Mutations at the modelled interface between a nanobody and RecU

The target was RecU from Entomoplasmatales, a resolvase that cleaves Holliday junctions in DNA. The sequence used, possibly a single domain of the protein, was: MIPLKNKGMFLETILNITNKKYNDENICLVNKIPTNFKILSNEFSDKRTFVFDQNYNCDYIGVYKGEYIEFEAKETSKKYFDFNLIRNNQNEKMQKVNNYGGLSFLIIYFSEFETYFLADYISVKQWVFNNKKRVPYEWFTKFAYEIFLSSDLKLDYLKGINNILKK

The binder was a nanobody, numbered here sequentially along its chain rather than by an antibody convention, and it began as: QVQLQESGGGLVQAGGSLRLSCAASGNTDSILAMGWYRQAPGKEREFVAAILNDGRTRYADSVKGRFTISRDNAKNTVYLQMNSLKPEDTAVYYCASMNLGYWGQGTQVTVSS

Backbone model:
């Protein structure tokens, strides 16, 4: 196993490669929303805070089979996913996506187990509301869809989406 | 704006070794993963090996234990060390920037029995 010193880059790199493969194969279009940040001292302007609002969207947005999709991708070295890692504005956006008939989900990489899951966002949020912010690995094994990384760095997350759409 | 140039191909006897090189130039800071692919006559191009910028590597099952991918970041060069070569390894080998979709021109590897 490669050391985890660049944890956020690993899953992002895989998804970048995966999303390019999906587009090249004419299957779907998924783009990563660029992070726009200015980390400024609180010197002066509320207007600088509103430029930060360009990070309101989830990390990834796209269209697959006529469905609007939006998702967050997170890595963890823990035996749980901390729901607090999803920012409040991202939570608001994913709820709105679901309310308007789109599909919002999470892709979680558990590096200790070397496993990837696609989880319906509303299902995770409901569990957190009824239980706690730390969603255990065992919850994902029972209620999320396990997805797999091929040797050529394609993460088959569309299989997880298809599972959700069959409902 | 990335250019990829493979080198190091050639003729080698079965059981032998060969090292391929792939030099990248241009906007190399945008490369997140480099890969080697190969295409034998009459076959589809197939994945061989990949290396990510964080140093992680991936291999096709057919080459695990025999091939090693590595990177020299200072030279922007990726290597494929191929050991215990078999006639079925005969192909044109291509280097690719996997996140950008740029390809080299290919280098021929021929393994004689």
């Amino acid at each position: 196993m490669i050391p985890l010193k660049n944890k956020g880059m690993f899953l992002e790199t895989i998804l970048n490669i995966t999303n390019k493969k999906y587009n090249d194969e004419n299957i779907c279009l998924v783009n990563k929303i660029p992070t726009n940040f200015k980390i400024l001292s609180n010197e002066f302007s509320d207007k600088r805070t509103f430029v930060f609002d360009q990070n309101y969207n989830c990390d990834y947005i796209g269209v697959y089979k006529g469905e609007y999709i939006e998702f967050e991708a997170k890595e963890t070295s823990k035996k749980y996913f901390d729901f607090n890692l999803i920012r409040n504005n991202q939570n608001e956006k994913m709820q709105k996506v679901n309310n308007y008939g789109g599909l919002s989900f999470l892709i979680i990489y558990f590096s200790e187990f070397e496993t990837y899951f696609l989880a319906d966002y509303i299902s995770v949020k409901q569990w957190v509301f009824n239980n706690k912010k730390r969603v255990p690995y065992e919850w994902f094994t029972k209620f999320a869809y396990e997805i797999f990384l091929s040797s050529d760095l394609k993460l088959d997350y569309l299989k997880g989406i298809n599972n959700i759409l069959k409902k | 704006q990335v250019q990829l140039q493979e080198s190091g191909g050639g003729l080698v006897q079965a059981g032998g070794s060969l090292r391929l090189s792939c030099a990248a130039s241009g906007n190399t800071d945008s490369i997140l993963a480099m890969g080697w692919y190969r295409q034998a006559p009459g076959k589809e191009r197939e994945f061989v090996a990949a290396i990510l910028n964080d140093g992680r590597t991936r291999y096709a099952d057919s080459v695990k234990g025999r091939f090693t991918i590595s990177r020299d970041n200072a030279k922007n060069t990726v290597y494929l060390q191929m050991n215990s070569l078999k006639p079925e390894d005969t192909a044109v080998y291509y280097c690719a920037s996997m996140n950008l979709g740029y390809w080299g021109q290919g280098t021929q590897v021929t393994v004689s029995s």

The site lay along a target helix bearing Phe10, Thr13, Ile14, Asn16, Ile17, Lys20 and Lys21, together with loop residues Leu4 and Leu149 to Leu153. All structures and binding effects described here were inferred by computation, and none was observed experimentally.

Of the nanobody's three binding loops, CDR1 initially placed Leu32 against the target's Thr13. CDR2 brought Leu52 and Arg56 to the target's Phe10, and Arg58 to its loop around Ser151. Met98 of CDR3 reached the target's Ile17, while framework Phe47 rested on its Ser151 and Asp152. This starting design was the first running best. Below, mutated positions always belong to the binder.

The first design changed leucine 52 to phenylalanine in CDR2, and predicted binding was greatly reduced. Leu52 had nestled among the target's Phe10, Thr13 and Leu153, whereas the mutant could not be placed reliably. The ring was hydrophobic like the leucine, but perhaps too large and rigid for that space.

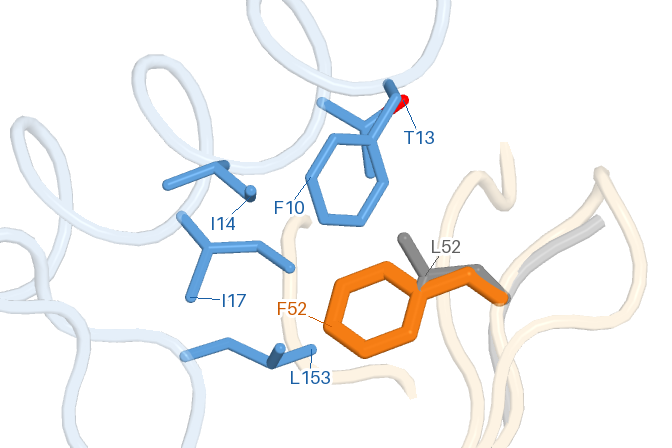
Leucine 52 to phenylalanine, overlaid on the earlier pose near Phe10, Thr13 and Leu153, with the old side chain gray, the new one orange and target residues blue. Here and below, any dashes link polar atoms that lie close in one sampled model; a bond that most other predictions lack is treated as absent in the text.

With aspartate 54 to glutamate, also in CDR2, predicted binding was essentially unchanged. The aspartate had grazed the target's Ile2 and Phe10, and the glutamate grazed Asn6 and Phe10. Lengthening a peripheral side chain while keeping its charge apparently mattered little.

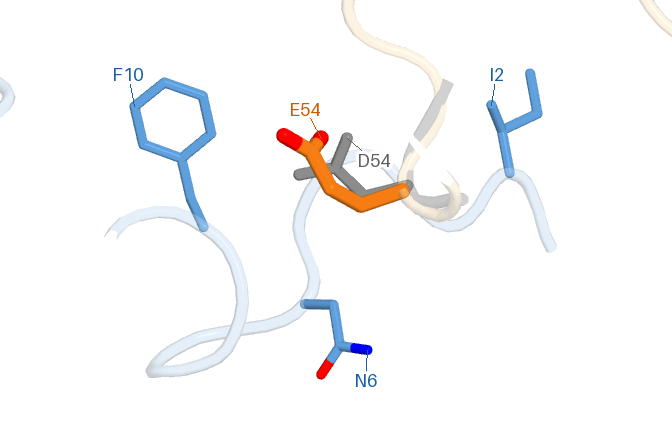
Aspartate 54 to glutamate beside the target's Ile2, Asn6 and Phe10.

The third design combined arginine 56 to tyrosine and tyrosine 59 to asparagine in CDR2 with methionine 98 to leucine in CDR3. It came out far behind in the prediction. Previously, Arg56 had lain on the target's Phe10, Tyr59 had brushed Ser151, and Met98 had met Ile17, Asp152 and Leu153. No dependable pose emerged, and the loss could not be assigned to any one mutation.

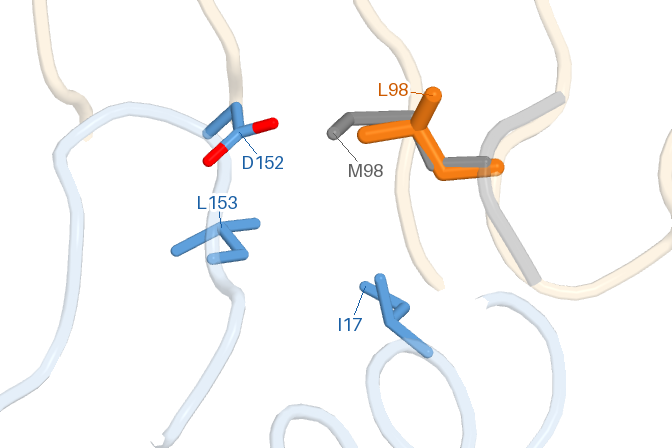
Methionine 98 to leucine, overlaid on the earlier pose by the target's Ile17, Asp152 and Leu153.

In CDR1, threonine 28 to isoleucine, serine 30 to glycine and leucine 32 to asparagine together left computed binding about level. Positions 28 and 30 made no lasting contact before or after, and Asn32 lay against the target's Thr13 as leucine had, suggesting that this contact tolerated a polar group. Elsewhere, the binder's Tyr59 gained a backbone hydrogen bond with the target's Ser151, while its Arg58 left Leu153. The mutations were not kept.

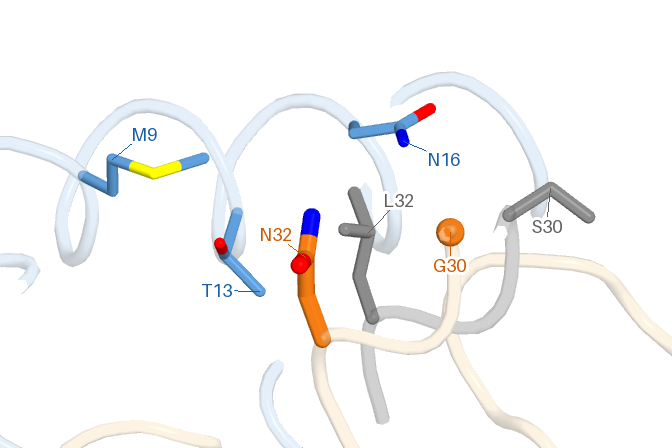
Leucine 32 to asparagine and serine 30 to glycine near the target's Met9, Thr13 and Asn16.

When alanine 33 to valine was tried in CDR1, the modelled interface deteriorated sharply. The alanine's methyl group had just reached the target's Ile17 and Leu153, and with valine the binding arrangement became uncertain. There may have been no room for a branched side chain so near the helix.

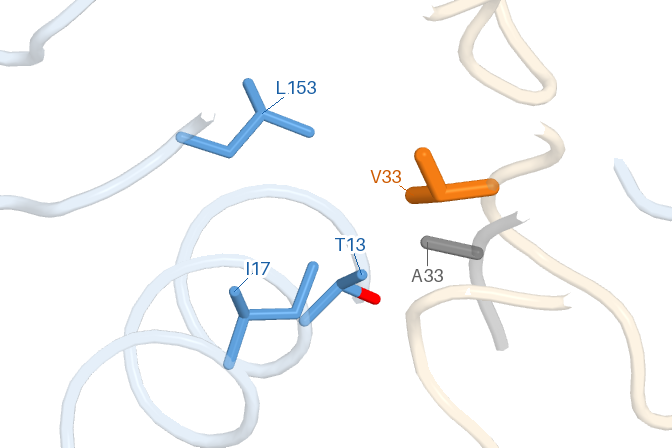
Alanine 33 to valine with the target's Thr13, Ile17 and Leu153.

The sixth design joined arginine 56 to phenylalanine in CDR2 with methionine 98 to leucine and asparagine 99 to aspartate in CDR3. Predicted binding was much stronger, and this became the running best. Phe56 replaced the arginine against the target's Phe10, a plausible gain from pairing aromatic rings. Leu98 kept the contact with Ile17 but gave up Asp152 and Leu153. Asp99, like the asparagine, only skimmed Asn16, Ile17 and Lys20, although its charge might have suited the lysine.

Elsewhere, the binder's framework Tyr37 gained a hydrogen bond to the target's Lys21, while Leu52 lost its packing with the target's Leu153, and Arg58 its packing with Leu149. This design alone could not apportion the credit, but all three mutations were carried forward.

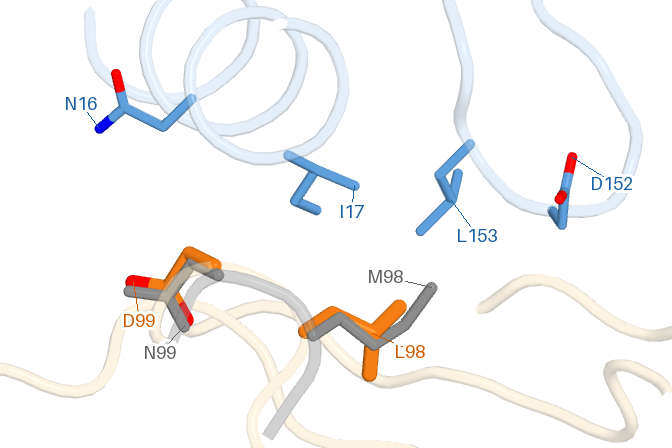
Methionine 98 to leucine and asparagine 99 to aspartate near the target's Asn16, Ile17, Asp152 and Leu153.

Next came phenylalanine 56 to glycine, arginine 58 to threonine and leucine 98 to tryptophan, and computed binding fell steeply. In the running best, Arg58 hydrogen-bonded to the backbone of the target's Leu149 and Ser150 and lay against Ser151 and Leu153. The mutations shortened that side chain, removed the ring facing Phe10 and added bulk beside Ile17. Any of these might have explained why no credible complex formed.

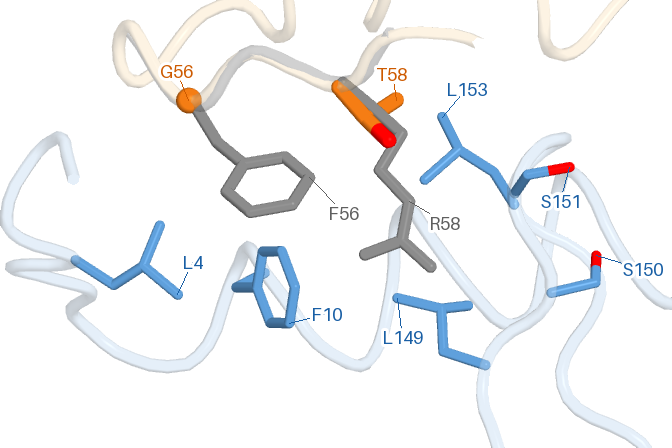
Arginine 58 to threonine and phenylalanine 56 to glycine, overlaid on the earlier pose near the target's Phe10 and Leu149 to Leu153.

Phenylalanine 56 to aspartate, on its own, made predicted binding far weaker. The packing on the target's Phe10 gave way to an unresolved pose. A short carboxylate offers little nonpolar surface and is costly to remove from water, so it was probably a poor partner for the ring.

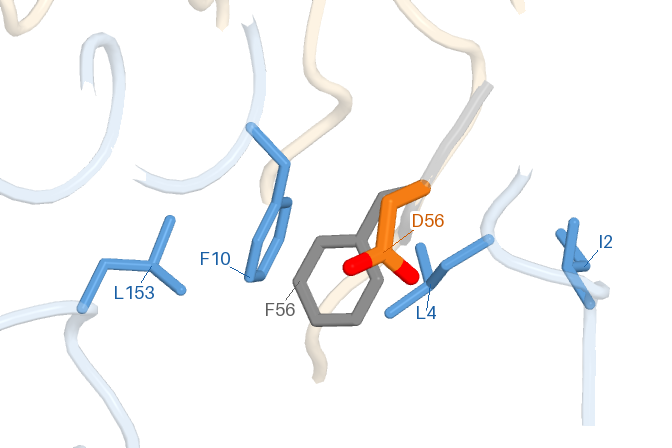
Phenylalanine 56 to aspartate, overlaid on the earlier pose by the target's Leu4, Phe10 and Leu153.

The ninth design carried alanine 33 to lysine, aspartate 54 to valine and glycine 55 to threonine, and it trailed far behind in the prediction. Ala33 had by now settled against the target's Ile17, while Asp54 lightly touched Leu4 and Phe10, and Gly55 brushed Ile2. The mutant found no reliable placement. Crowding by lysine would fit the earlier result with valine at 33, though the two CDR2 mutations could also have been responsible.

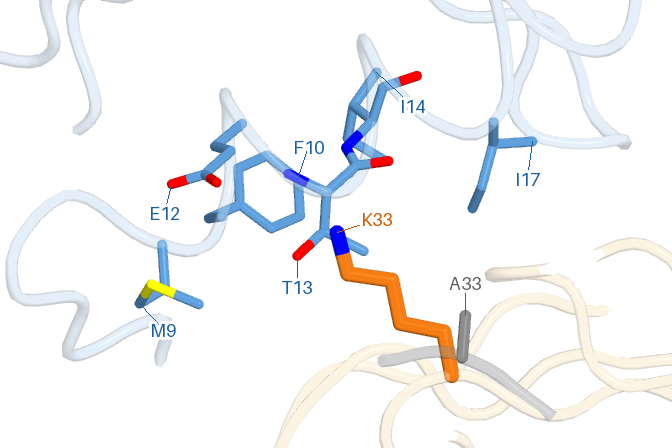
Alanine 33 to lysine, overlaid on the earlier pose beside the target's Phe10, Thr13, Ile14 and Ile17.

After phenylalanine 56 to isoleucine, computed binding went down markedly. Where the ring had rested on the target's Phe10, no trustworthy contact could be described. Hydrophobicity alone therefore seemed insufficient, perhaps because a compact, branched side chain lacked the reach and flat face of phenylalanine.

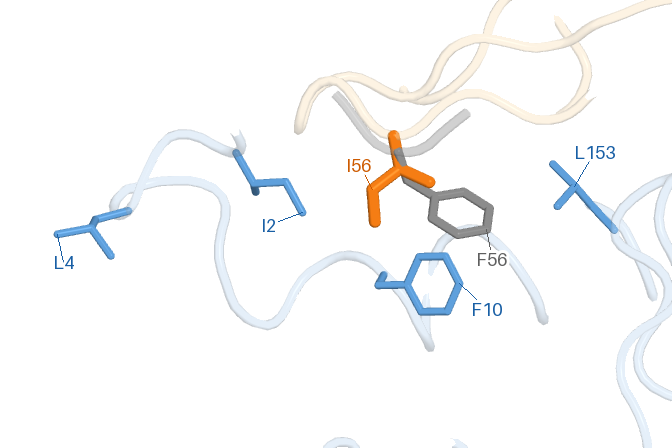
Phenylalanine 56 to isoleucine near the target's Leu4, Phe10 and Leu153.

Threonine 57 to valine in CDR2 made no appreciable difference to predicted binding and was not retained. Neither residue held a steady contact with the target, so exchanging a hydroxyl for a methyl group presumably went unfelt at the interface.

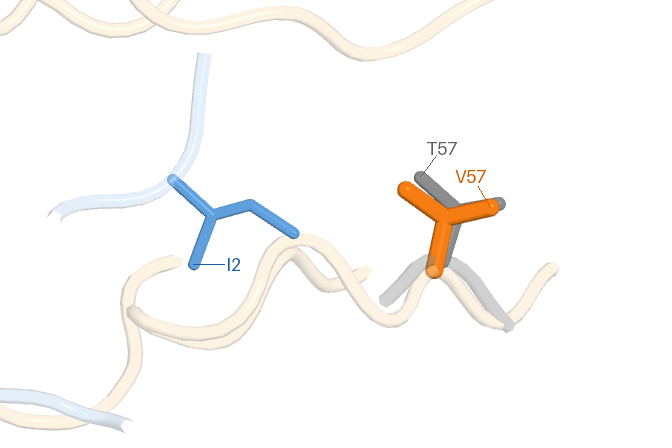
Threonine 57 to valine with the target's Ile2.

The twelfth design, phenylalanine 56 to arginine, restored the original residue, and predicted binding was substantially reduced. Arginine still lay on the target's Phe10, and the binder's Arg58 regained its packing with Leu149, but the hydrogen bond from Tyr37 to the target's Lys21 disappeared. Since Leu98 and Asp99 remained, this reversal isolated Phe56 as important to the sixth design's gain. Its neutral ring probably suited this nonpolar patch better than a flexible, charged chain.

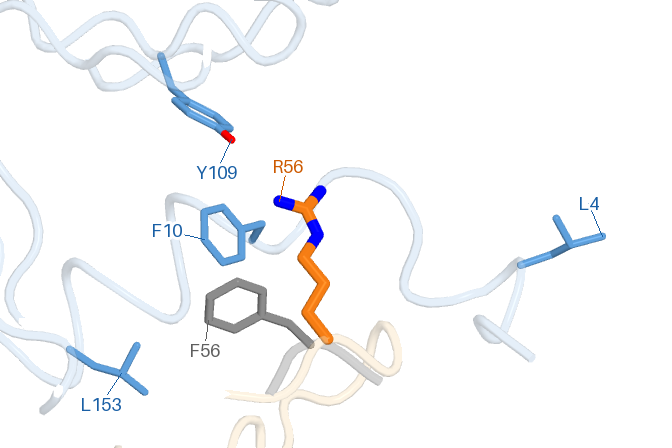
Phenylalanine 56 to arginine among the target's Leu4, Phe10, Tyr109 and Leu153.

With leucine 52 to valine, the modelled interface deteriorated severely. Leucine had bridged the target's Phe10 and Thr13, and the shorter residue yielded no convincing pose. Taken with the earlier phenylalanine, this suggested a space fitted to leucine, which a smaller side chain underfilled and a larger one crowded.

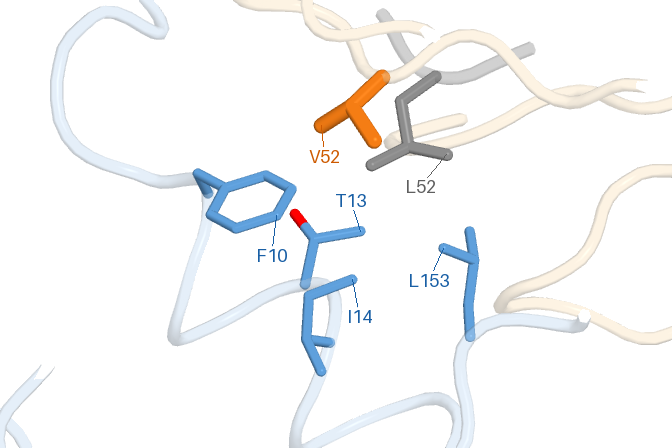
Leucine 52 to valine near the target's Phe10, Thr13, Ile14 and Leu153.

Aspartate 54 to arginine and threonine 57 to alanine in CDR2, with leucine 100 to serine in CDR3, lowered computed binding greatly. Asp54 had only grazed the target's Leu4 and Phe10, Leu100 had grazed Lys20, and Thr57 had no stable partner. Such marginal contacts did not explain why the pose became unreliable, although charge reversal at 54 was one possibility.

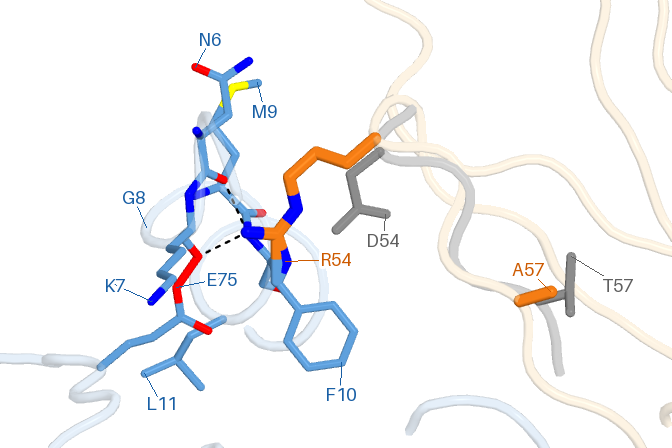
Aspartate 54 to arginine and threonine 57 to alanine with the target's Asn6 to Leu11 and Glu75.

The fifteenth design comprised aspartate 54 to tyrosine, arginine 58 to asparagine and aspartate 99 to asparagine. Its predicted binding was much weaker. It replaced the arginine bonded to the backbone of the target's Leu149 and Ser150, and removed negative charges near Phe10 and Lys20. With no well-defined complex to inspect, these effects could not be separated.

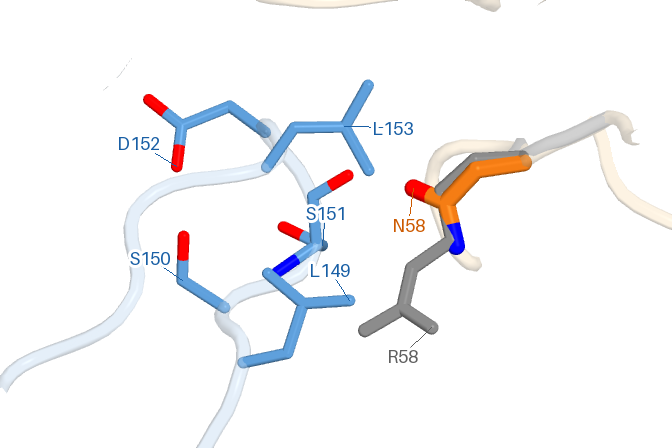
Arginine 58 to asparagine, overlaid on the earlier pose along the target's Leu149 to Leu153.

Leucine 100 to glutamate in CDR3 came out behind in the prediction. Glutamate might have paired with the target's Lys20, but it only skimmed that residue, as leucine had. The binder's Arg58 also regained packing with the target's Leu149. These contacts left the decline unexplained, but placing opposite charges near each other was evidently not enough.

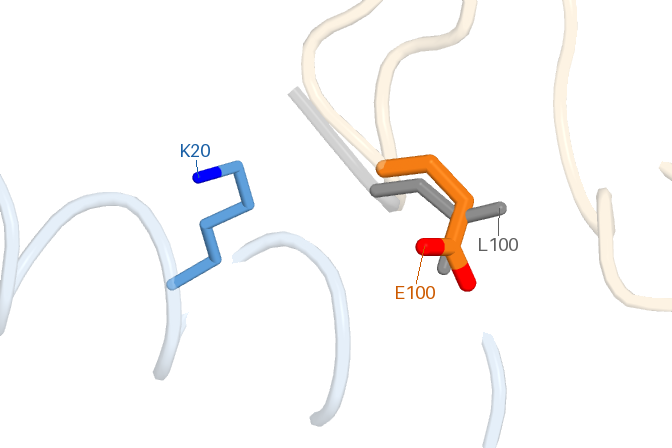
Leucine 100 to glutamate beside the target's Lys20.

For leucine 32 to isoleucine in CDR1, computed binding dropped a long way. Leu32 made only glancing contact with the target's Met9, Thr13 and Asn16 in the running best, yet its isomer could not be positioned with confidence. Asparagine had been tolerated in an earlier combination, so branching next to the backbone may have disturbed the loop.

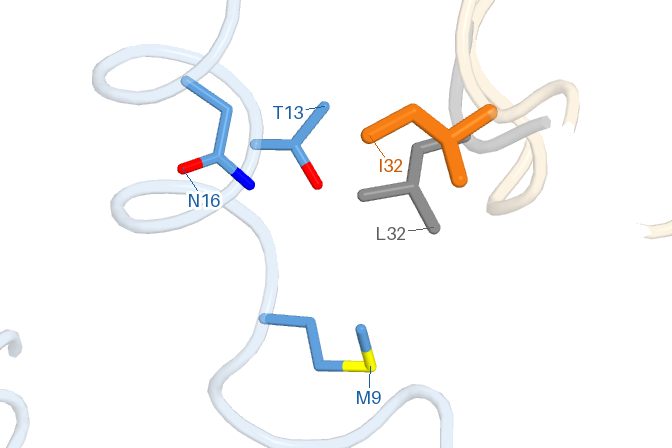
Leucine 32 to isoleucine near the target's Met9, Thr13 and Asn16.

With arginine 58 to serine in CDR2, predicted binding was improved, and the design became the running best. The arginine's hydrogen bonds to the backbone of the target's Leu149 and Ser150, and its packing on Ser151 and Leu153, gave way to a hydrogen bond with the backbone of Ser151. A small hydroxyl may have met the loop without the cost of ordering a long, charged chain. Threonine and asparagine had been tried here only alongside other mutations, so their own effects remained unknown.

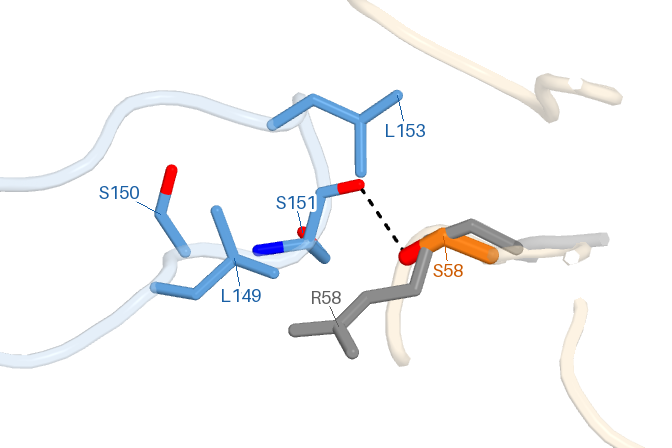
Arginine 58 to serine with the target's Leu149, Ser150, Ser151 and Leu153.

That design was the best overall, carrying Phe56, Ser58, Leu98 and Asp99. It finished far ahead of the start in the prediction, with an interface modelled at moderate confidence. Its sequence was: QVQLQESGGGLVQAGGSLRLSCAASGNTDSILAMGWYRQAPGKEREFVAAILNDGFTSYADSVKGRFTISRDNAKNTVYLQMNSLKPEDTAVYYCASLDLGYWGQGTQVTVSS

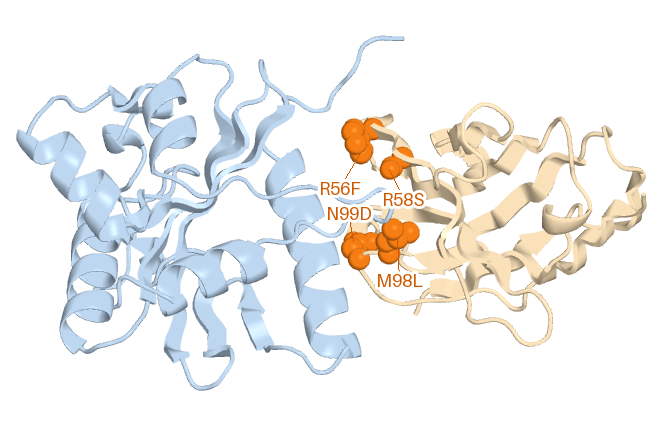
The whole final complex, with the target pale blue, the binder pale orange and the side chains that differ from the start as orange spheres.

Against this target, the predictions favored close-fitting nonpolar side chains along the helix: phenylalanine at binder position 56 against the target's Phe10 and Leu153, leucine at 52 against Phe10 and Thr13, and a small alanine at 33. Leu98 covered the target's Ile17, although neither it nor Asp99 was shown to help individually. Around this core, the favored design used serine at 58 to bond with the target's Ser151 backbone, framework Phe47 to rest on Ser151 and Asp152, and Tyr37 to bond with Lys21, though those framework residues were never varied.

The predictions disfavored charged or branched aliphatic residues at 56, larger or smaller substitutes for Leu52, added bulk at 33, isoleucine at 32 and glutamate at 100. Conservative mutations at the peripheral positions 54 and 57 offered no computed gain, whereas the shape of the side chains facing the target's Phe10 mattered greatly.